Stepwise redesign of a minibinder against the CBM2 domain of endoglucanase B

The starting design was an 86-residue minibinder that laid three helices against the CBM2 carbohydrate-binding domain of Cellulomonas fimi endoglucanase B. Every structure and effect described here came from a model's prediction of the interface, not from measurement.

Target sequence: PVTSTPSCTVVYSTNSWNVGFTGSVKITNTGTTPLTWTLGFAFPSGQQVTQGWSATWSQTGTTVTATGLSWNATLQPGQSTDIGFNGSHPGTNTNPASFTVNGEVCG

Starting binder sequence: NNYYNNLAIFRARGNPSPRELQREIDQLERNIRRQERVLASLADEAAKRPKDAPELKKEIWILTQNIVIHDAFLQEVKAELARLLQ

Predicted structure:
Amino acid sequence: PVTSTPSCTVVYSTNSWNVGFTGSVKITNTGTTPLTWTLGFAFPSGQQVTQGWSATWSQTGTTVTATGLSWNATLQPGQSTDIGFNGSHPGTNTNPASFTVNGEVCG
Amino acid sequence: NNYYNNLAIFRARGNPSPRELQREIDQLERNIRRQERVLASLADEAAKRPKDAPELKKEIWILTQNIVIHDAFLQEVKAELARLLQ
């Protein structure tokens, strides 16, 4: 079976200090139709979202989700949005293994 | 209280060297500068999008509060470094 080319990209970066970090996420619609996104990922090393911006952030256990706000929830082809959060970690801040948009892994 | 817990955890993880404290200061300063750039971007969006301005202003307020908390922690780490260098 042929896997489709991902219609989105997610770029994740952090600034990390001893007890906490800032996560920055850029979501890009690389497809040809409008994308109303729900971001998902799992923290692998005990991280917690403590406060987020530019999205509605939630976390259950290791699973984090984010949805857009009125100005950035739908991305036209080629558009990006930048969202972010502050988090805590127990001393190790390993990046999530992958990110999903609407349940599908983004490249 | 996140501020108290962060400082207590920092000290409990060992006695950081001046070089380790300087690295923490550098990272906290980069974080604050990034968040200040995000604030500027949100203010620009609010000016461009009057229908979204109330929601954008709420995001600005949230992020401003986070910056204040992180600046307080930054100042505590700076004070600790200064004490060690006396």

Helix 1 rested on target loop residues Asn18, Val19 and Pro90. Helix 2 crossed the strands bearing target Trp17, Thr22 and Trp53, and helix 3 ran from target Trp71 past Trp53 to Trp17. Below, residues belong to the binder unless marked as the target's.

1. Leu56→Ile altered a helix 3 residue lying against target Trp71. Predicted binding was stronger, and this candidate became the running best. Ile56 still met the ring, while Glu59 gained contact with target Ser54 and Arg49 left target Trp71. Branching nearer the backbone may have suited the space beside the indole.

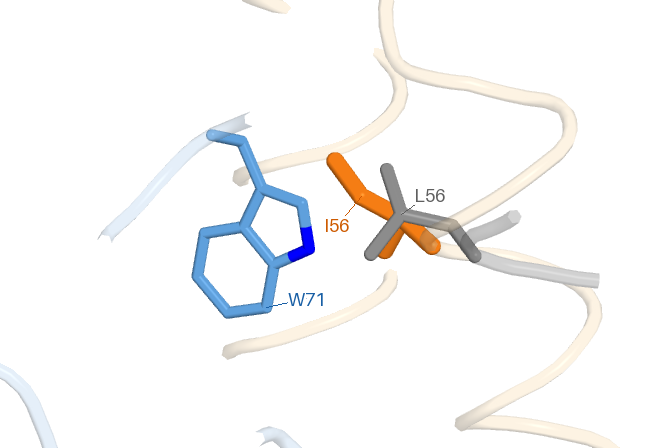
Leu56→Ile beside target Trp71, with the old side chain in gray, the new in orange and the target residue in blue. Here and below, any dashes link polar atoms that lie close in one sampled model; the text goes by what most predictions agree on, which may be fewer bonds.

2. Glu45→Leu/Leu63→Val changed a helix 2 contact with target Trp71 and a helix 3 contact with target Trp53. The calculation favored the pair, and both were carried forward. Each kept its tryptophan partner, and Arg49 returned to target Trp71. A better nonpolar fit was plausible, though neither swap could be credited alone.

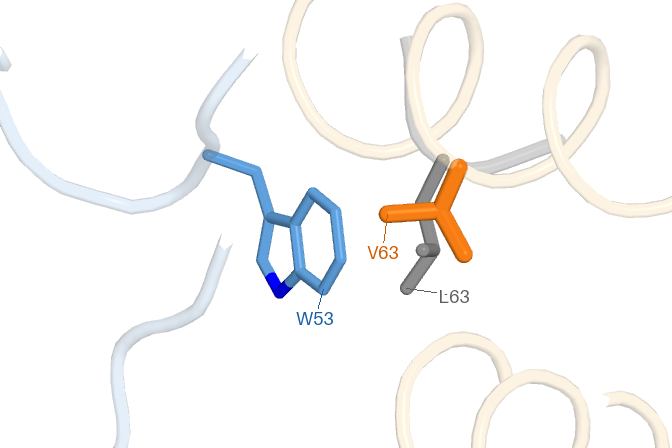
Leu63→Val beside target Trp53.

3. Glu59→Phe replaced a helix 3 residue that hydrogen-bonded to the backbone of target Ser54 and touched target Leu69 and Trp71. Predicted affinity fell sharply, so Glu59 stayed. The binder adopted another pose, in which Phe59 had no stable partner. A bulky ring unable to accept that hydrogen bond probably fitted the site poorly.

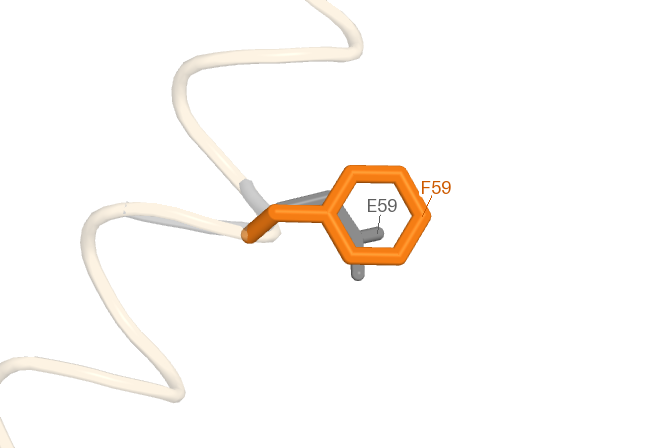
Glu59→Phe, with the old binder laid onto the new pose.

4. Arg30→Ala/Leu45→Asp changed two helix 2 residues, the first grazing target Asn15 and the second resting on target Trp71. Predicted binding was essentially unchanged, and neither swap was kept. Both new residues only brushed those partners, while Arg13 gained contacts with target Asn18. Neither old side chain appeared indispensable.

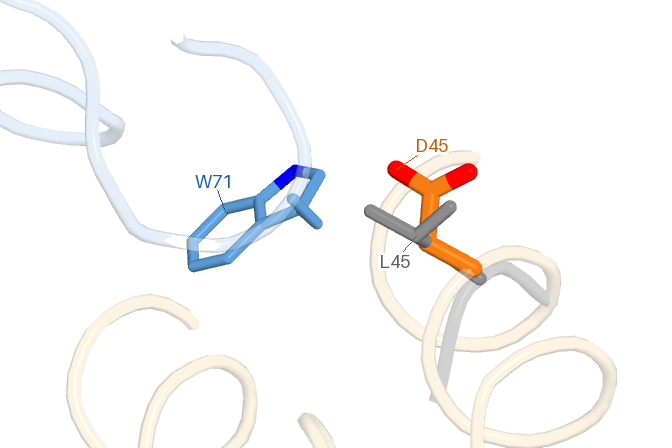
Leu45→Asp near target Trp71.

5. Asn66→Ile replaced a helix 3 amide that hydrogen-bonded to target Asn86. Predicted affinity rose greatly, giving a new running best. Ile66 nestled against target Gln51, Trp53 and Asn86, while His70 now bonded to that asparagine and Gln35 reached target Trp53. Covering the tryptophan with a nonpolar side chain was probably worth more than the original hydrogen bond.

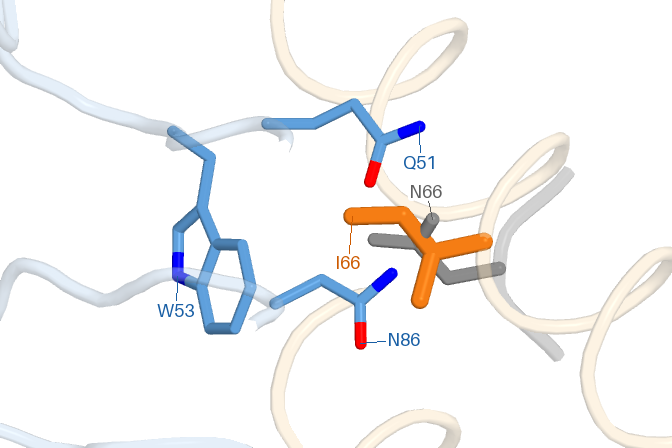
Asn66→Ile among target Gln51, Trp53 and Asn86.

6. Arg34→Lys/Lys57→Ser changed a helix 2 hydrogen-bond donor to target Ser13 and Ser24, and a helix 3 residue with no lasting contact. By the model, this candidate was far less likely to bind, and it was dropped. In its altered pose, Lys34 had no steady partner and Ser57 bonded to target Trp53. Lysine may have bridged the serines less well than arginine, but the swaps were not tested separately.

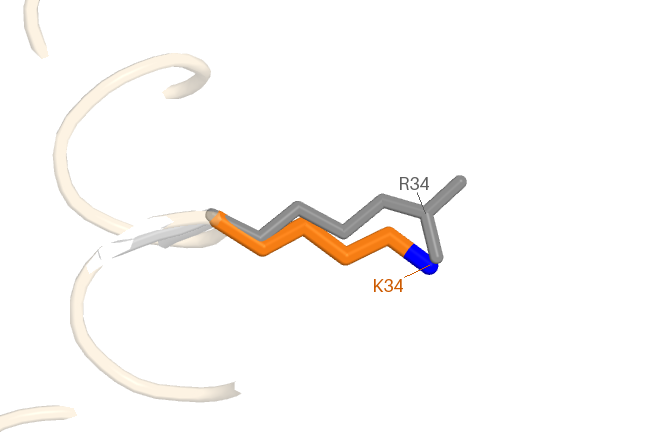
Arg34→Lys, with the old binder superposed on the new pose.

7. Phe10→Leu removed a helix 1 ring that lay against target Asn18. Predicted binding was much weaker, and Phe10 was retained. The pose changed, leaving Leu10 without a consistent contact. The flat ring may have helped seat helix 1 against the target loop.

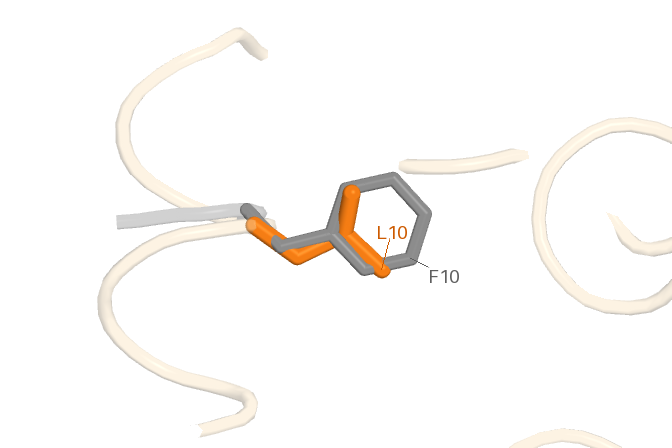
Phe10→Leu, with the old binder laid onto the new pose.

8. Asn31→Asp put a charge on a helix 2 residue that touched target Asn15 and Trp17 and hydrogen-bonded to target Thr22. The calculation had no clear preference, so the running best stood. Asp31 preserved those contacts and added packing against target Thr22, presumably because it shares asparagine's shape and can also accept a hydrogen bond.

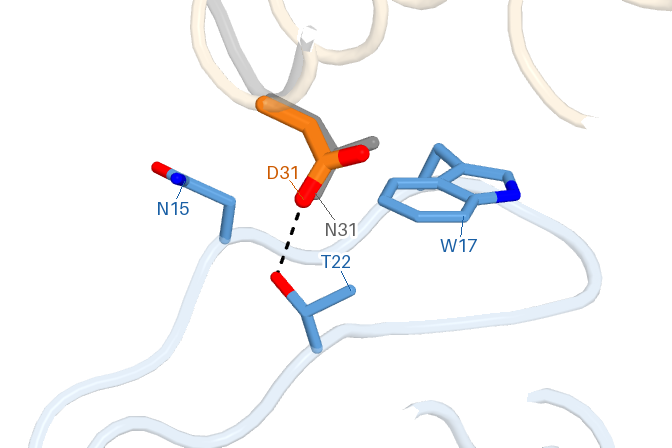
Asn31→Asp with target Asn15, Trp17 and Thr22.

9. Asn2→Leu/Ile56→Met changed an N-terminal residue lacking a regular partner and the isoleucine on target Trp71. The pair was predicted to impair binding and was discarded. Leu2 skimmed target Thr50 and Met56 still met the tryptophan, but helix 1 lost contacts with target Val19, His89 and Pro90. Those losses may have mattered, though neither swap could be singled out.

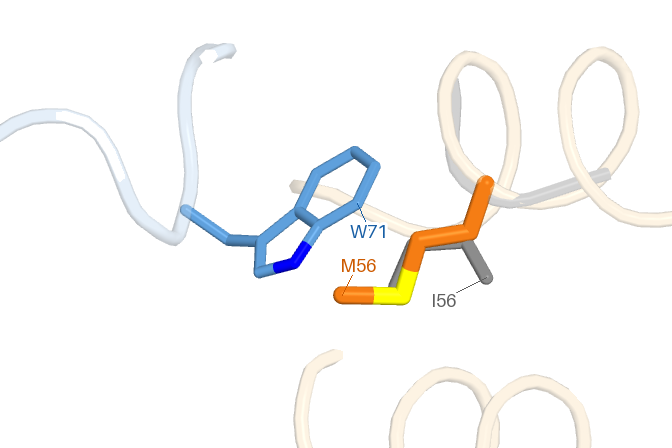
Ile56→Met beside target Trp71.

10. Phe10→Leu/Arg30→Trp altered the ring on target Asn18 and the arginine at the edge of target Asn15. Predicted affinity fell, and neither swap was adopted. This time Leu10 reached target Asn18, while Trp30 remained peripheral. Asn6 lost target Val19, and Arg13 lost its bond to target His89, consistent with leucine supporting helix 1 less well.

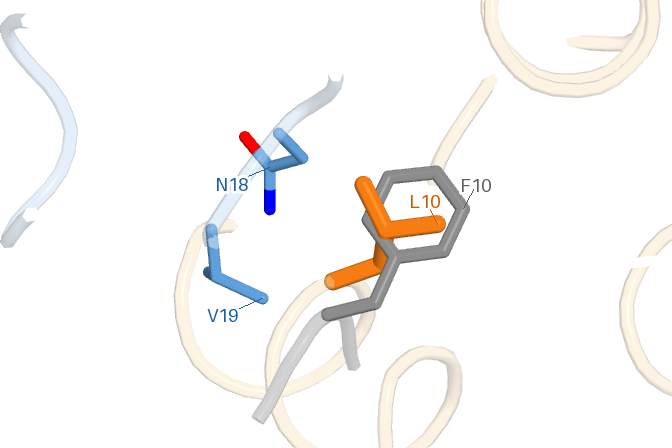
Phe10→Leu near target Asn18 and Val19.

11. Asn31→Asp/Ile66→Asn changed the partner of target Thr22 and the isoleucine covering target Gln51, Trp53 and Asn86. The calculation disfavored this candidate, leaving the running best in place. Asp31 held its contacts, but Asn66 hardly reached its three neighbors. Since Asp31 alone had been neutral, lost packing at position 66 was the likely cause.

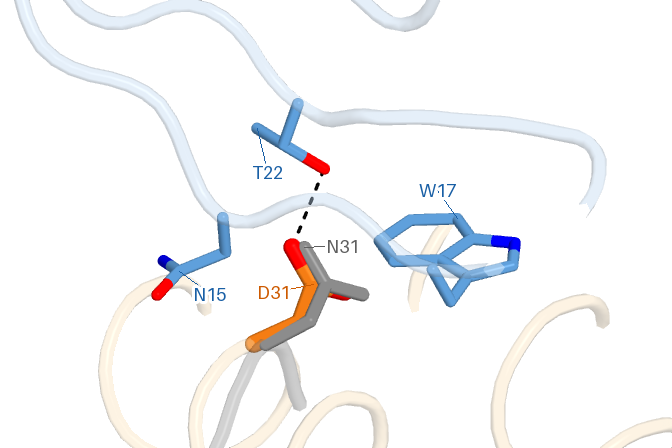
Asn31→Asp beside target Asn15, Trp17 and Thr22.

12. Leu45→Glu/Arg49→Asn replaced two residues on target Trp71, one in helix 2 and one in the following loop. Predicted binding was far weaker, and both swaps were set aside. The model could not place the binder reliably, so no contacts could be read. Acidic residues had been tolerated at position 45, which pointed to the short Asn49 or to weakening both contacts at once.

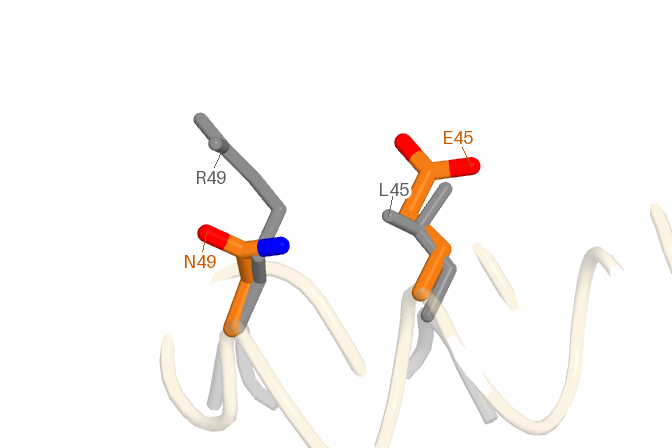
Leu45→Glu/Arg49→Asn, with the old binder superposed on the new pose.

13. Arg49→Met/His70→Asn changed that same loop contact and a helix 3 residue that touched target Trp17 and hydrogen-bonded to target Asn86. Predicted affinity held about level, and the pair was not kept. Met49 lay on target Trp71, and Asn70 reproduced both histidine contacts. Length may therefore have mattered more than charge at position 49.

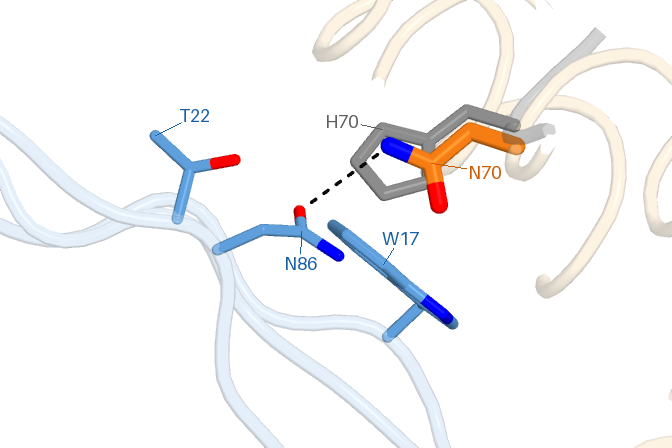
His70→Asn with target Trp17, Thr22 and Asn86.

14. Gln27→Glu added a charge to a helix 2 residue touching target Trp17. By the model, binding was about as likely as before, so Gln27 remained. Glu27 kept that contact and hydrogen-bonded to target Asn15 and the backbone of target Ser16, while Gln35 left target Trp53. The cost of stripping water from a carboxylate may have offset the new bonds.

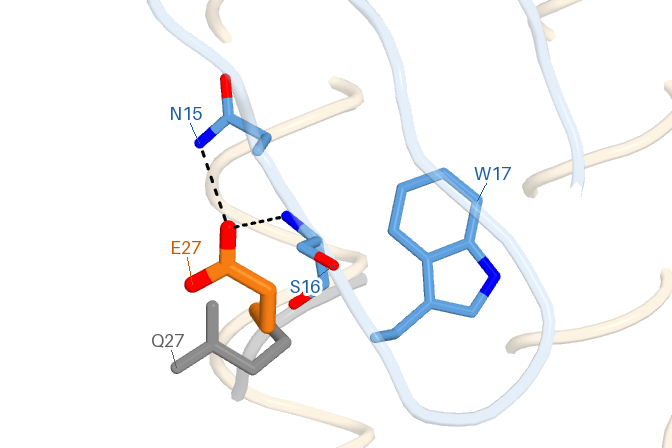
Gln27→Glu beside target Asn15, Ser16 and Trp17.

15. Asn31→Gln/Gln35→Leu changed the helix 2 partners of target Thr22 and Trp53, respectively. Predicted binding weakened, and the candidate was dropped. Gln31 bonded to target Asn15 and Thr22, and Leu35 stayed against target Trp53. The contacts did not explain the decline.

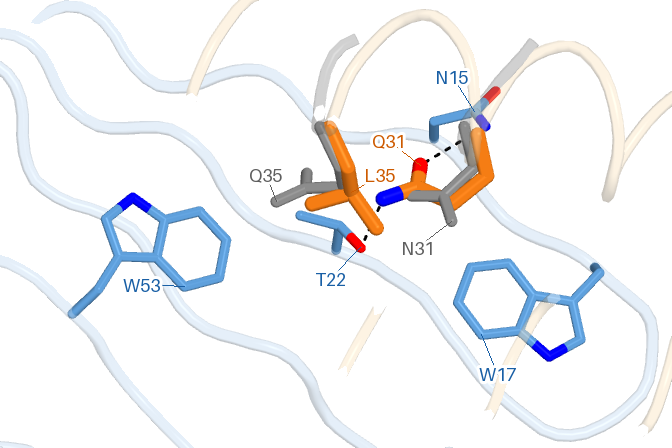
Asn31→Gln/Gln35→Leu with target Asn15, Trp17, Thr22 and Trp53.

16. Asn15→Ser altered the binder's loop after helix 1, at a position with no persistent target contact. Predicted affinity scarcely moved, and the swap was not adopted. Ser15 likewise found no partner, as suited a position outside the interface.

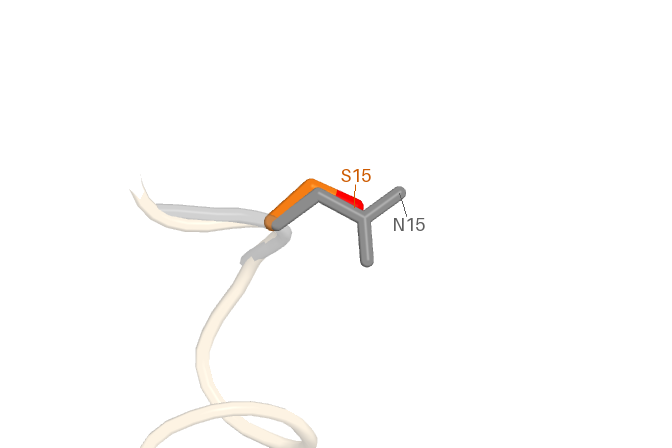
The binder's Asn15→Ser swap.

17. Glu36→Gln/Phe73→Tyr changed a helix 2 residue without a steady partner and a helix 3 ring against target Trp17 and Val19. The pair was predicted to improve binding slightly and became the running best. Gln36 remained unengaged, and Tyr73 kept both ring contacts, leaving the small gain unexplained.

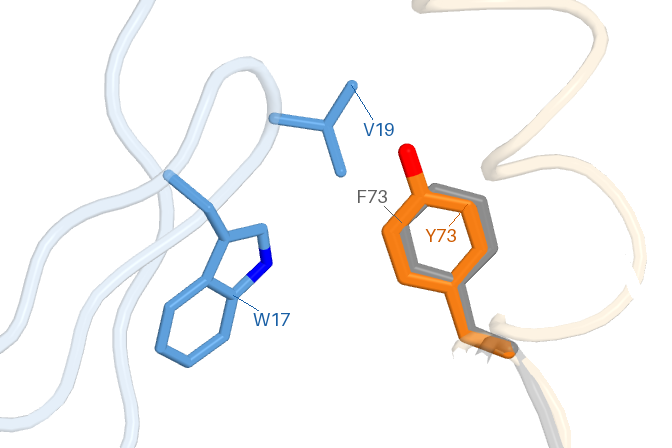
Phe73→Tyr beside target Trp17 and Val19.

Candidate 17 was the best overall, with a confidently modelled interface and far stronger predicted binding than the start. It carried Glu36→Gln/Glu45→Leu/Leu56→Ile/Leu63→Val/Asn66→Ile/Phe73→Tyr.

Final binder sequence: NNYYNNLAIFRARGNPSPRELQREIDQLERNIRRQQRVLASLADLAAKRPKDAPEIKKEIWIVTQIIVIHDAYLQEVKAELARLLQ

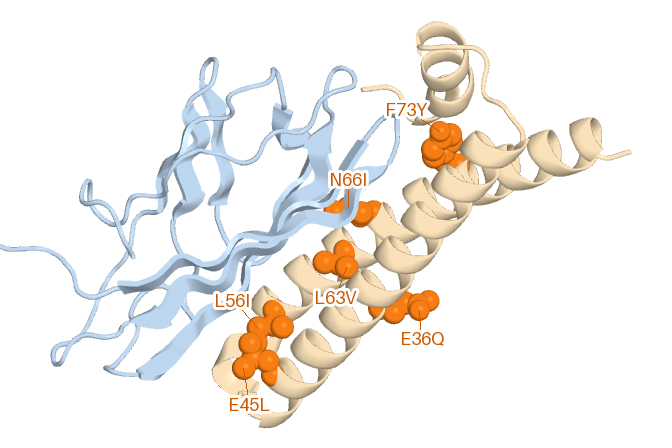
The final complex, with the target in pale blue, the binder in pale orange and side chains that differ from the start as orange spheres.

The predictions favored a binder that covered three target tryptophans. At target Trp53, nonpolar Ile66 gave the clearest gain, alongside Val38 and Val63. Target Trp71 was best served by branched Ile56, with Leu45 and a long side chain at position 49. Target Trp17 was enclosed by Leu28, an aromatic residue at 73, and polar residues at 31 and 70 that also hydrogen-bonded to target Thr22 and Asn86.

Around that packing, the predictions favored keeping Glu59 for the backbone of target Ser54, Phe10 against target Asn18 and, less certainly, Arg34 near target Ser13. Single choices to avoid were phenylalanine at 59, leucine at 10 and asparagine at 66. Lys34 with Ser57, Glu45 with Asn49, Leu2 with Met56, and Gln31 with Leu35 were disfavored as pairs. Similarly shaped acids were tolerated at 27 and 31, but extra hydrogen bonds did not by themselves raise predicted affinity.